# A nanobody against UPF0235 protein BMS_0696, replacement by replacement

The target is the UPF0235 protein BMS_0696 from Halobacteriovorax marinus; the sequence shown may be one domain of it. The binder is a nanobody, numbered sequentially along its chain.

Target: MQAYKIECSDSYLSFELNIWAKPGAKVEKSIVGDEGEIIIYIKERPIDGQANKAFIKYLAAQLSITKSSVSLSRGSKSRFKRFSFQFTFTDRKDFDYYFKKINLFLNND

Starting nanobody: QVQLVESGGGSAQPGGSLRLSCAVSGSLFNILAMGWFRQAPGKQRELVARIFSADSSTNYADSVKGRFTISRDNGWNTVYLQSNSLKPEDSAVYYCNVSKSSSIRVNLYDYWGQGTQVTVSS

This is the structural model for those sequences.
């Protein structure tokens, strides 16, 4: 699974990311499957949106961004989830800053 | 997947002009930005100008604002840098850059040309 609807201007970068969600795991981790799909394991159980909030927290931590920059756009009750990312640029955190951070998270070679 | 060929470099006198061109071929889907960077001997590569795909908005280094203009054709096959009022400190190798994403995986890539020399006499 891959980024969907990437947009970029001089003031922002946005994209969507599809994941396979694995709540209730013993260990938090992310892996890339053989077809490039992203699988994220979190400890929280799928109860009353707790897991969805935990995925947002996990993704924000991995990219060193605020939770407000990450939202669930589709799949609140599905193992297939789509997250939306919105980055507004500043003098310190510009296009190159976010390009590198996203690349490190998604292409961790 | 993307090939970049710069042209239009060369020598100029102070106050002169050069127009740099970058022919872009290969896969042109999912382009985020195109731009020009430069590197003088003993210095780090620096951004000169960038144009973004969503709205064609632009960003310039402070040292070139008002003198340089980045533009592109409608198909993103060519990106230009109109370099006016040239100064000796503009002397550098100029590199074309394309930033894009993959359509199959969540991969972000930078592509670079070979570079073209701009020399402004002192």
């Amino acid at each position: 699974m891959q980024a969907y609807k990437i947009e970029c201007s001089d003031s922002y970068l946005s994209f969507e990311l599809n994941i396979w969600a694995k709540p209730g795991a013993k260990v938090e981790k992310s892996i890339v499957g053989d077809e490039g799909e992203i699988i994220i394991y979190i400890k929280e159980r799928p109860i009353d949106g707790q897991a969805n909030k935990a995925f947002i927290k996990y993704l924000a931590a991995q990219l060193s961004i605020t939770k407000s920059s990450v939202s669930l756009s589709r799949g609140s009750k599905s193992r297939f989830k789509r997250f939306s990312f919105q980055f507004t640029f500043t003098d310190r955190k510009d296009f190159d800053y976010y390009f590198k951070k996203i690349n490190l998270f998604l292409n961790n070679d | 997947q993307v090939q970049l060929v710069e042209s239009g470099g060369g020598s100029a006198q102070p106050g002169g002009s050069l127009r740099l061109s970058c022919a872009v071929s290969g896969s042109l889907f999912n382009i985020l930005a195109m731009g020009w960077f430069r590197q003088a001997p003993g210095k780090q590569r620096e951004l000169v100008a960038r144009i973004f795909s969503a709205d064609s908005s632009t960003n310039y280094a402070d040292s070139v604002k008002g003198r340089f203009t980045i533009s592109r054709d409608n198909g993103w096959n060519t990106v230009y840098l109109q370099s006016n009022s040239l100064k000796p400190e503009d002397s550098a190798v100029y590199y074309c850059n394309v930033s894009k994403s993959s359509s199959i995986r969540v991969n972000l890539y930078d592509y670079w040309g070979q570079g073209t020399q701009v020399t402004v006499s002192s």

Every structure and every verdict on binding here is computed from modelled interfaces; nothing was measured.

1. The first mutant is S57Y, in CDR2. In the starting design, the first baseline, the side chain of the binder's Ser57 hydrogen-bonds to the target's Asp10, to both its backbone and its side chain, and rests against it. The calculation strongly disfavors the replacement, and the baseline is unchanged. No dependable placement is modelled for Tyr57, so its new contacts can't be read. A likely reason is size: a bulky aromatic ring has to go where a small hydroxyl side chain sat close to Asp10.

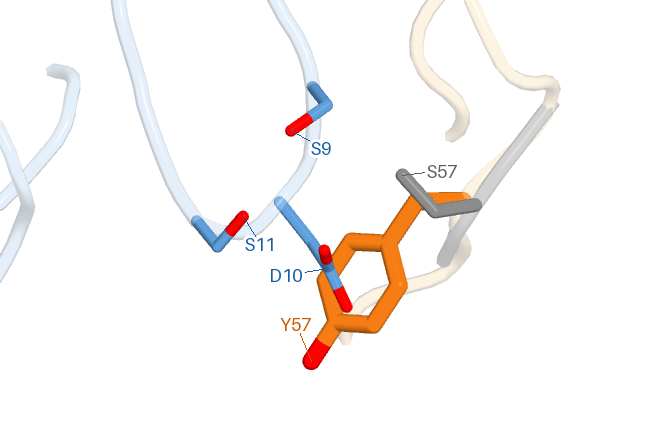
Close-up of S57Y, the variant laid onto the earlier design's pose, with the old side chain gray, the new one orange, and the target's Ser9, Asp10 and Ser11 blue. Each close-up shows one of several predicted models, with close polar atoms joined by dashes; the text follows the consensus of the predictions, so the two can differ.

2. N107L changes a CDR3 residue at the edge of the interface, where the binder's Asn107 only grazes the target's own Asn107. This mutant scores level with the baseline, which stays in place. Leu107 makes light contact with the target's Asn103, Leu106 and Asn107. Those touches are probably too slight for the change from polar to greasy to matter much.

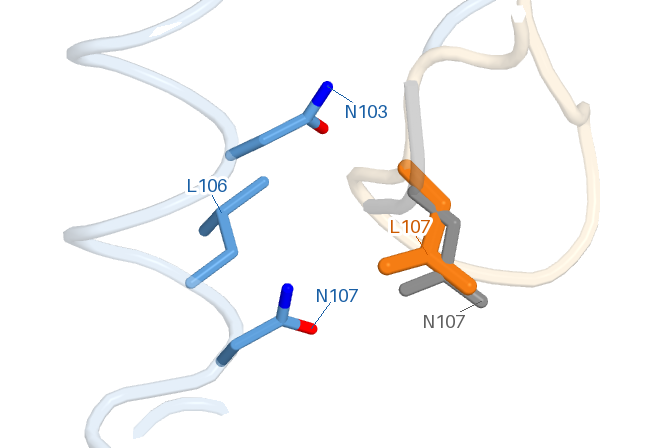
Close-up of N107L with the target's Asn103, Leu106 and Asn107.

3. A54V returns to CDR2. The binder's Ala54 lies against Cys8, on a strand of the target, and the two residues are joined by a backbone-to-backbone hydrogen bond. Predicted binding is about the same with valine, and the replacement is not adopted. Val54 covers both Cys8 and Ser9, but the backbone hydrogen bond is no longer seen. The extra greasy surface may offset that loss.

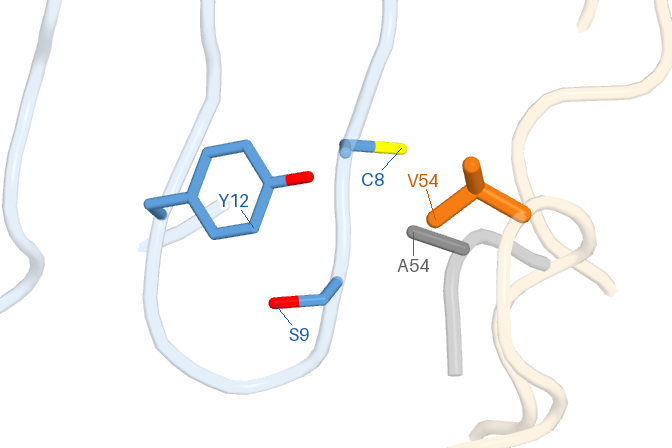
Close-up of A54V with the target's Cys8, Ser9 and Tyr12.

4. Three replacements come together in R50Y + I104E + R105K. The binder's Arg50, in CDR2, lies on the target's Phe95 and forms a salt bridge with Asp96, both on a helix. In CDR3, Ile104 lightly touches Gln2, and Arg105 does the same to Gln2 and Gly36. The triple mutant scores far below the baseline and is dropped. None of the three new side chains has a reliable modelled position. Tyrosine cannot replace the positive charge facing Asp96, which may contribute, but the trial can't separate the three effects.

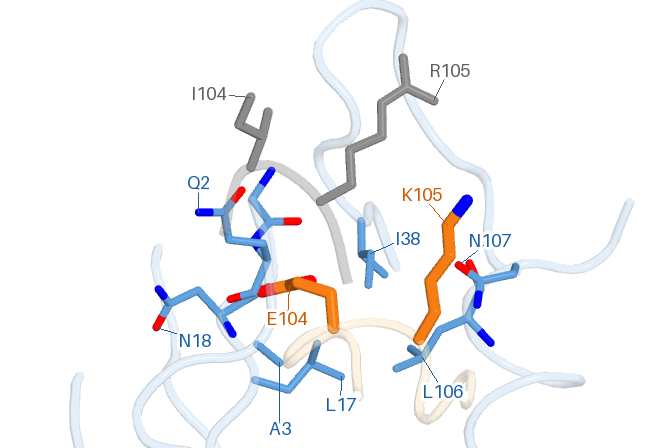
Close-up of I104E and R105K, the variant laid onto the earlier design's pose, with target residues including Met1, Gln2, Ala3, Leu17 and Ile38.

5. S57R + R105H + L108Y also spans two loops. Ser57 has its hydrogen bonds to Asp10, and Arg105 its light touches on Gln2 and Gly36. Leu108, in CDR3, sits among Phe99, Ile102 and Asn103 on the target's helix, and its backbone hydrogen-bonds to Asn103. A large predicted loss follows, and the baseline holds. The model gives no dependable contacts for any of the three. Arginine would bring a positive charge to Asp10, yet any benefit from that does not rescue the combination; which replacement does the harm is unresolved.

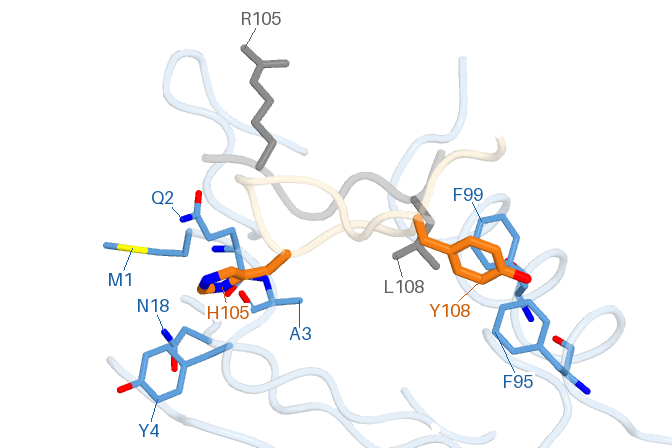
Close-up of R105H and L108Y, the variant laid onto the earlier design's pose, with target residues including Gln2, Ala3, Phe95 and Phe99.

6. F52Q replaces an aromatic CDR2 residue. The binder's Phe52 lies across Cys8, Ser9 and Asp10 and also meets the ring of Phe95. The calculation puts this mutant far below the baseline, so Phe52 remains. Gln52 has no trustworthy modelled placement. Glutamine is polar and lacks a ring, so it is probably a poor substitute for the greasy surface that phenylalanine offers Phe95.

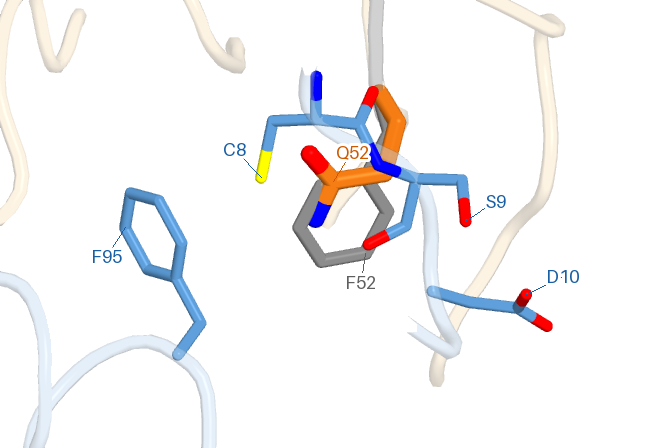
Close-up of F52Q, the variant laid onto the earlier design's pose, with the target's Cys8, Ser9, Asp10 and Phe95.

7. S102D + S103P + Y109I alters three CDR3 residues with little direct role. Ser102 has no steady contact with the target, Ser103 lightly touches Gln2, and Tyr109 lightly touches Phe99. Binding is predicted to be much stronger, and all three replacements are carried into the new baseline. Pro103 now rests on Gln2, while Asp102 still has no steady contact and Ile109 still only brushes Phe99. Nearby, the binder's Val106 gains Gly36 and Ile38 but loses Ala3 and Leu17. A shift of the loop may be involved, but these contacts don't fully explain so large a gain, and it can't be assigned to any one replacement.

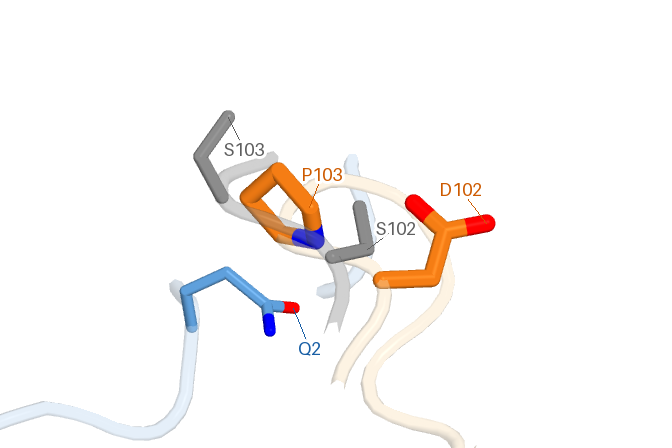
Close-up of S102D and S103P with the target's Gln2.

8. A54E is made on this new baseline, where Ala54 still lies against Cys8 and shares the backbone hydrogen bond with it. The mutant is strongly disfavored, and alanine is retained. Glu54 sits near the target's Glu7, and the hydrogen bond to Cys8 is gone. In CDR3, Pro103 loses Gln2, and Val106 trades Gly36 and Ile38 for Ala3. Repulsion between two negative charges is a plausible cause.

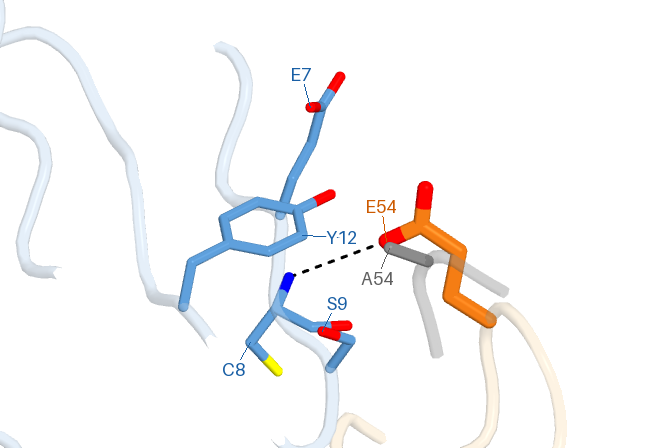
Close-up of A54E with the target's Glu7, Cys8, Ser9 and Tyr12.

9. N107G strips the side chain from CDR3 position 107. In the current baseline the binder's Asn107 has light contacts with the target's Asn103, Leu106 and Asn107. The replacement is predicted to weaken binding, clearly though not drastically, and is set aside. Gly107 keeps the same light contacts, but Pro103 no longer rests on Gln2, nor Val106 on Ile38. The lost side chain may leave this part of the loop less well supported, though the direct contacts alone don't show why.

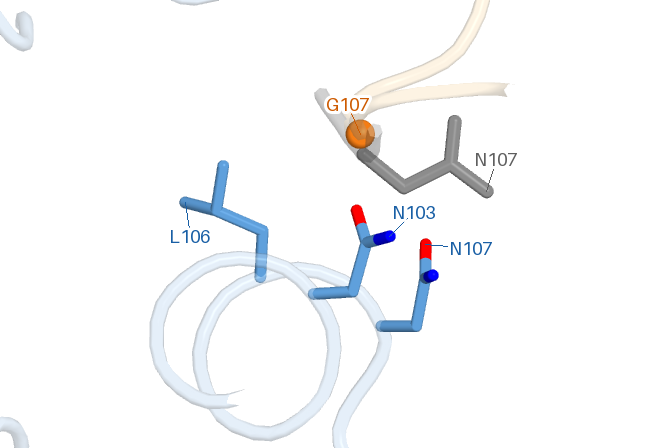
Close-up of N107G with the target's Asn103, Leu106 and Asn107.

10. R50V tests CDR2 position 50 by itself. Arg50 lies on Phe95 and pairs its positive charge with the negative charge of Asp96. The mutant scores far below the baseline, and arginine stays. Val50 has no reliable modelled position. The likely reason is charge: valine is greasy enough to meet Phe95 but cannot form a salt bridge with Asp96.

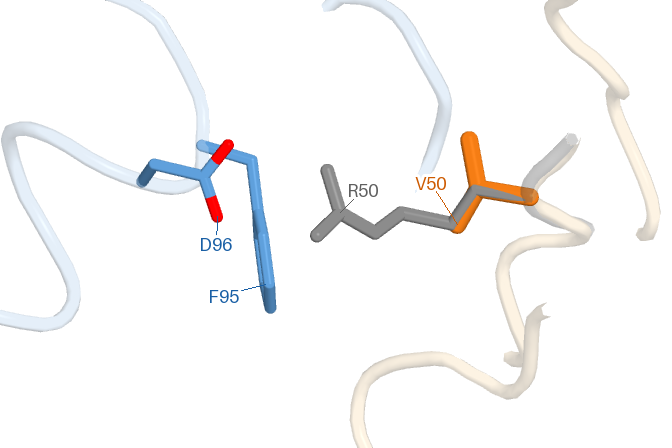
Close-up of R50V, the variant laid onto the earlier design's pose, with the target's Phe95 and Asp96.

11. L108Q isolates CDR3 position 108. Leu108 nestles against Phe99, Ile102 and Asn103, with its backbone hydrogen-bonded to Asn103. A large predicted loss results, and the baseline keeps its leucine. No dependable contacts are modelled for Gln108. Polarity probably matters here, since an amide side chain suits the greasy surfaces of Phe99 and Ile102 less well than leucine does.

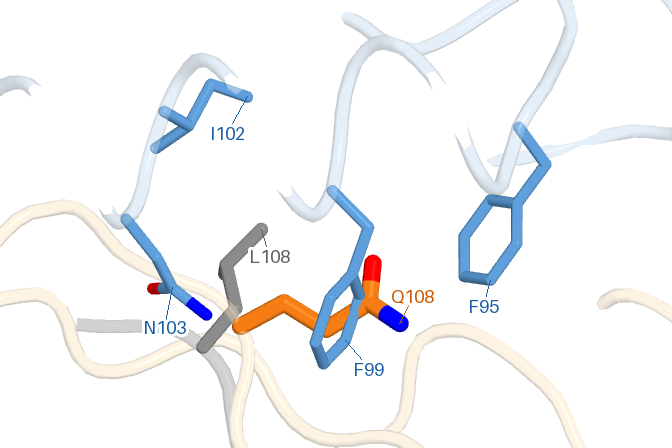
Close-up of L108Q, the variant laid onto the earlier design's pose, with the target's Phe95, Phe99, Ile102 and Asn103.

12. D110Q exchanges a charged residue for a neutral one at the end of CDR3, where the binder's Asp110 rests on Phe99. The calculation favors the mutant, and Gln110 joins the baseline. It still rests on Phe99, while the backbone hydrogen bond between Ala54 and Cys8 drops out of the model. The gain may come from removing a negative charge from a binder that faces several acidic target residues.

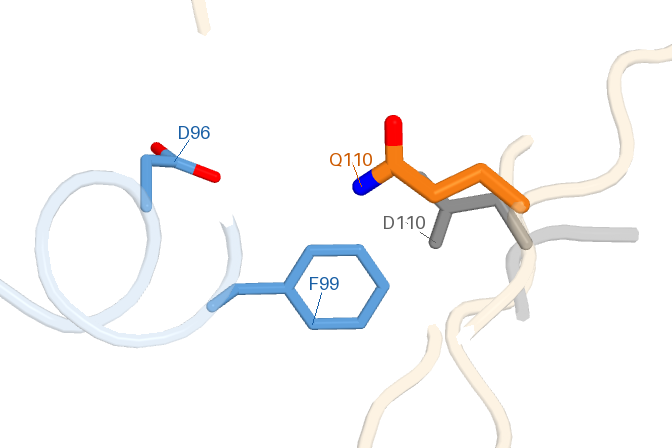
Close-up of D110Q with the target's Asp96 and Phe99.

13. A54E is tried again, now with Gln110 in place. In this baseline Ala54 makes only slight contact with Cys8, and their hydrogen bond is already absent. This time the mutant scores about the same as the baseline, and it is not adopted. Glu54 again lies near the negative charge of Glu7, and the neighboring Asp55 loses its contact with Ser9. The modelled contacts don't settle why glutamate is tolerated here but was strongly disfavored before.

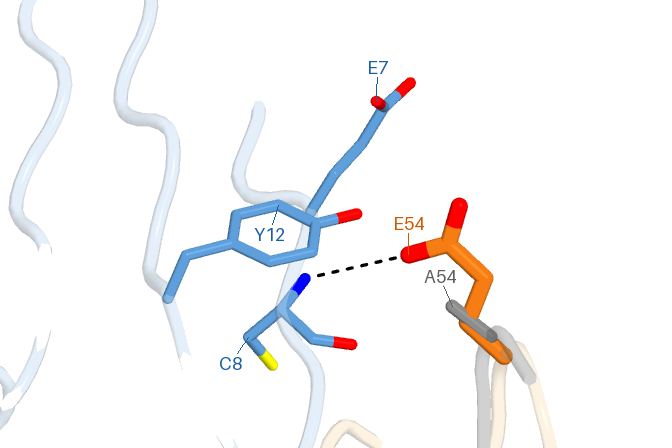
Close-up of A54E with the target's Glu7, Cys8 and Tyr12.

14. S101I puts a greasy side chain in CDR3, where the binder's Ser101 rests on the target's Tyr4. This is a predicted gain, and Ile101 is carried forward. It now lies against Ile6. Ser53 and Ala54, in CDR2, both form backbone hydrogen bonds with Cys8, while Leu32 lets go of Ile6 and Phe99, and Ser99 lets go of Phe99. The match of one greasy side chain with another at Ile6 is a reasonable explanation.

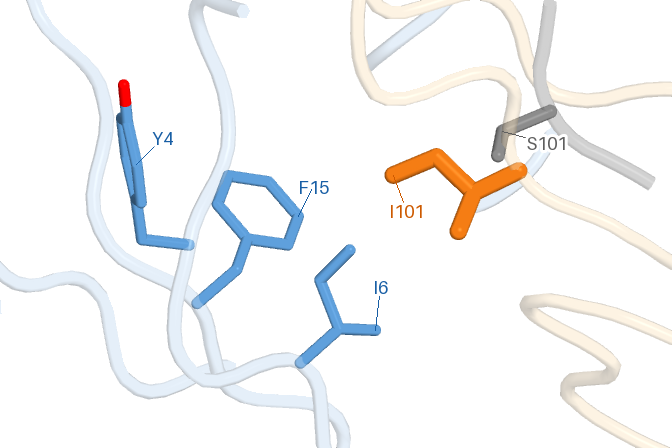
Close-up of S101I with the target's Tyr4, Ile6 and Phe15.

15. R105Y changes a residue that is more engaged than in the starting design: the side chain of Arg105 now hydrogen-bonds to the backbone of Gly33 and rests on Gly36. The mutant neither gains nor loses appreciably in predicted binding, and arginine is kept. Tyr105 hydrogen-bonds to the backbone of Asp34 instead and lies against Glu35 and Gly36. One polar contact appears to stand in for another.

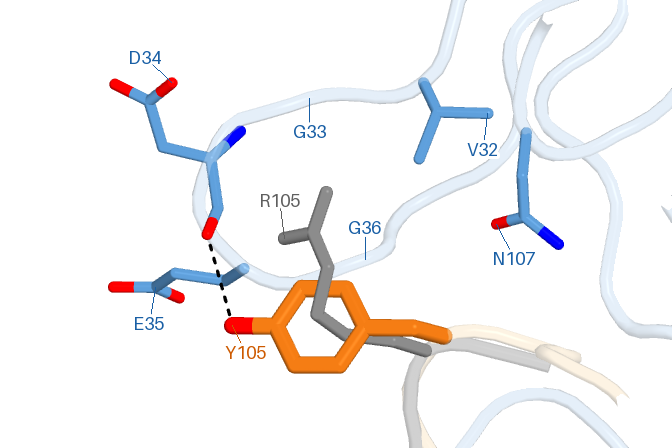
Close-up of R105Y with target residues including Gly33, Asp34, Glu35 and Gly36.

16. S57T + P103N + L108P joins one CDR2 replacement to two in CDR3. Ser57 holds Asp10; Pro103 rests on Met1 and Ala3 and forms backbone hydrogen bonds with Gln2 and Ala3; Leu108 contacts Phe99 and Ile102, with its backbone hydrogen-bonded to Asn103. The triple mutant is strongly disfavored and discarded. Thr57 keeps every contact with Asp10. Asn103 retains only a faint touch on Met1, and Pro108 meets Phe95 and Phe99 without the hydrogen bond to Asn103. The visible losses thus lie in CDR3, though the replacements were not tested separately.

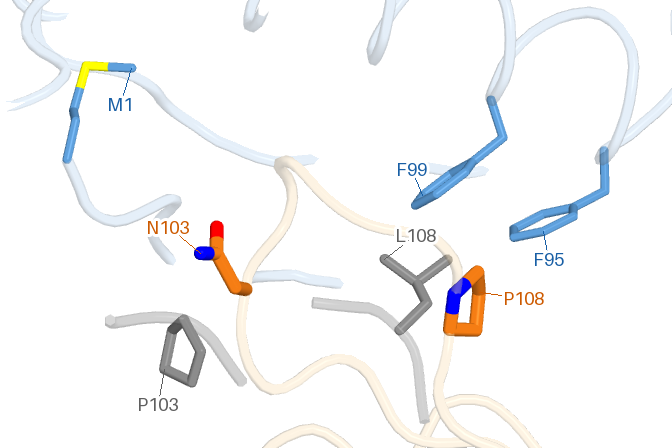
Close-up of P103N and L108P, the old binder laid onto the new pose, with the target's Met1, Phe95 and Phe99.

17. P103S takes CDR3 position 103 alone, starting from the same proline contacts with Met1, Gln2 and Ala3. Predicted binding barely changes, and the baseline stands. Ser103 rests on Met1 and Ala3 and keeps both backbone hydrogen bonds. Since the backbone makes those bonds, the choice between these two small side chains seems to matter little.

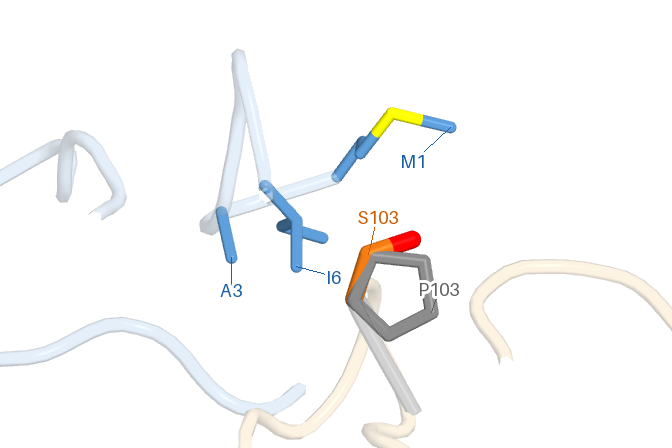
Close-up of P103S with the target's Met1, Ala3 and Ile6.

18. F52L + A54G + D55K rewrites much of CDR2. Phe52 covers Cys8, Ser9, Asp10 and Phe95; Ala54 touches Glu7 and Cys8 and shares a backbone hydrogen bond with Cys8; Asp55 rests on Ser9 with its negative charge near that of Asp10. The mutant falls far below the baseline and is rejected. None of the new residues has a dependable modelled position. Leucine is greasy but lacks phenylalanine's ring, which may contribute; the effects of the glycine and the lysine remain unseparated.

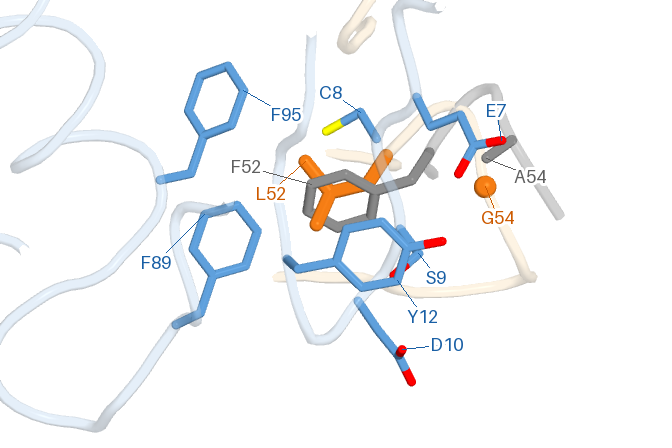
Close-up of F52L and A54G with target residues including Glu7, Cys8, Ser9, Asp10 and Phe95.

The best design overall is the baseline set by S101I, which also carries S102D, S103P, Y109I and D110Q. It scores far above the starting nanobody.

Final nanobody: QVQLVESGGGSAQPGGSLRLSCAVSGSLFNILAMGWFRQAPGKQRELVARIFSADSSTNYADSVKGRFTISRDNGWNTVYLQSNSLKPEDSAVYYCNVSKIDPIRVNLIQYWGQGTQVTVSS

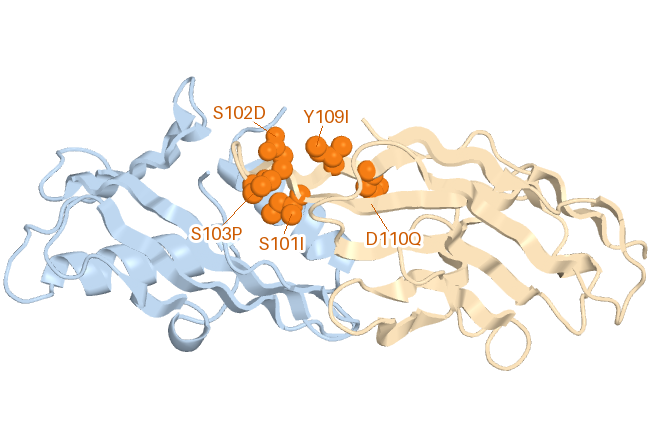
The whole final complex, with the target pale blue, the binder pale orange, and the side chains that differ from the start shown as orange spheres.

What this target wants, as far as the predictions go, is a firm CDR2 anchor and a greasy CDR3. They favor arginine at 50, to pair with Asp96 beside Phe95, and phenylalanine at 52, to cover Phe95 and the Cys8 to Asp10 stretch. Position 57 needs a small side chain that can hydrogen-bond to Asp10: serine serves, threonine keeps the contacts but was tried only in a failing combination, and tyrosine is strongly disfavored. Position 54 accepts alanine or valine, while glutamate near Glu7 is a risk whose cost depends on the rest of the design.

In CDR3, leucine at 108 suits Phe99 and Ile102, and polar glutamine does not. Isoleucine at 101 is favored beside Ile6, as is neutral glutamine over aspartate at 110. Proline and serine score alike at 103, as do arginine and tyrosine at 105; at 107, asparagine or leucine is preferable to glycine. The predictions advise against giving up the positive charge at 50, the ring at 52 or the greasy side chain at 108, and against bulk at 57. The large gain from S102D + S103P + Y109I belongs to the trio, since no trial shows which member earned it.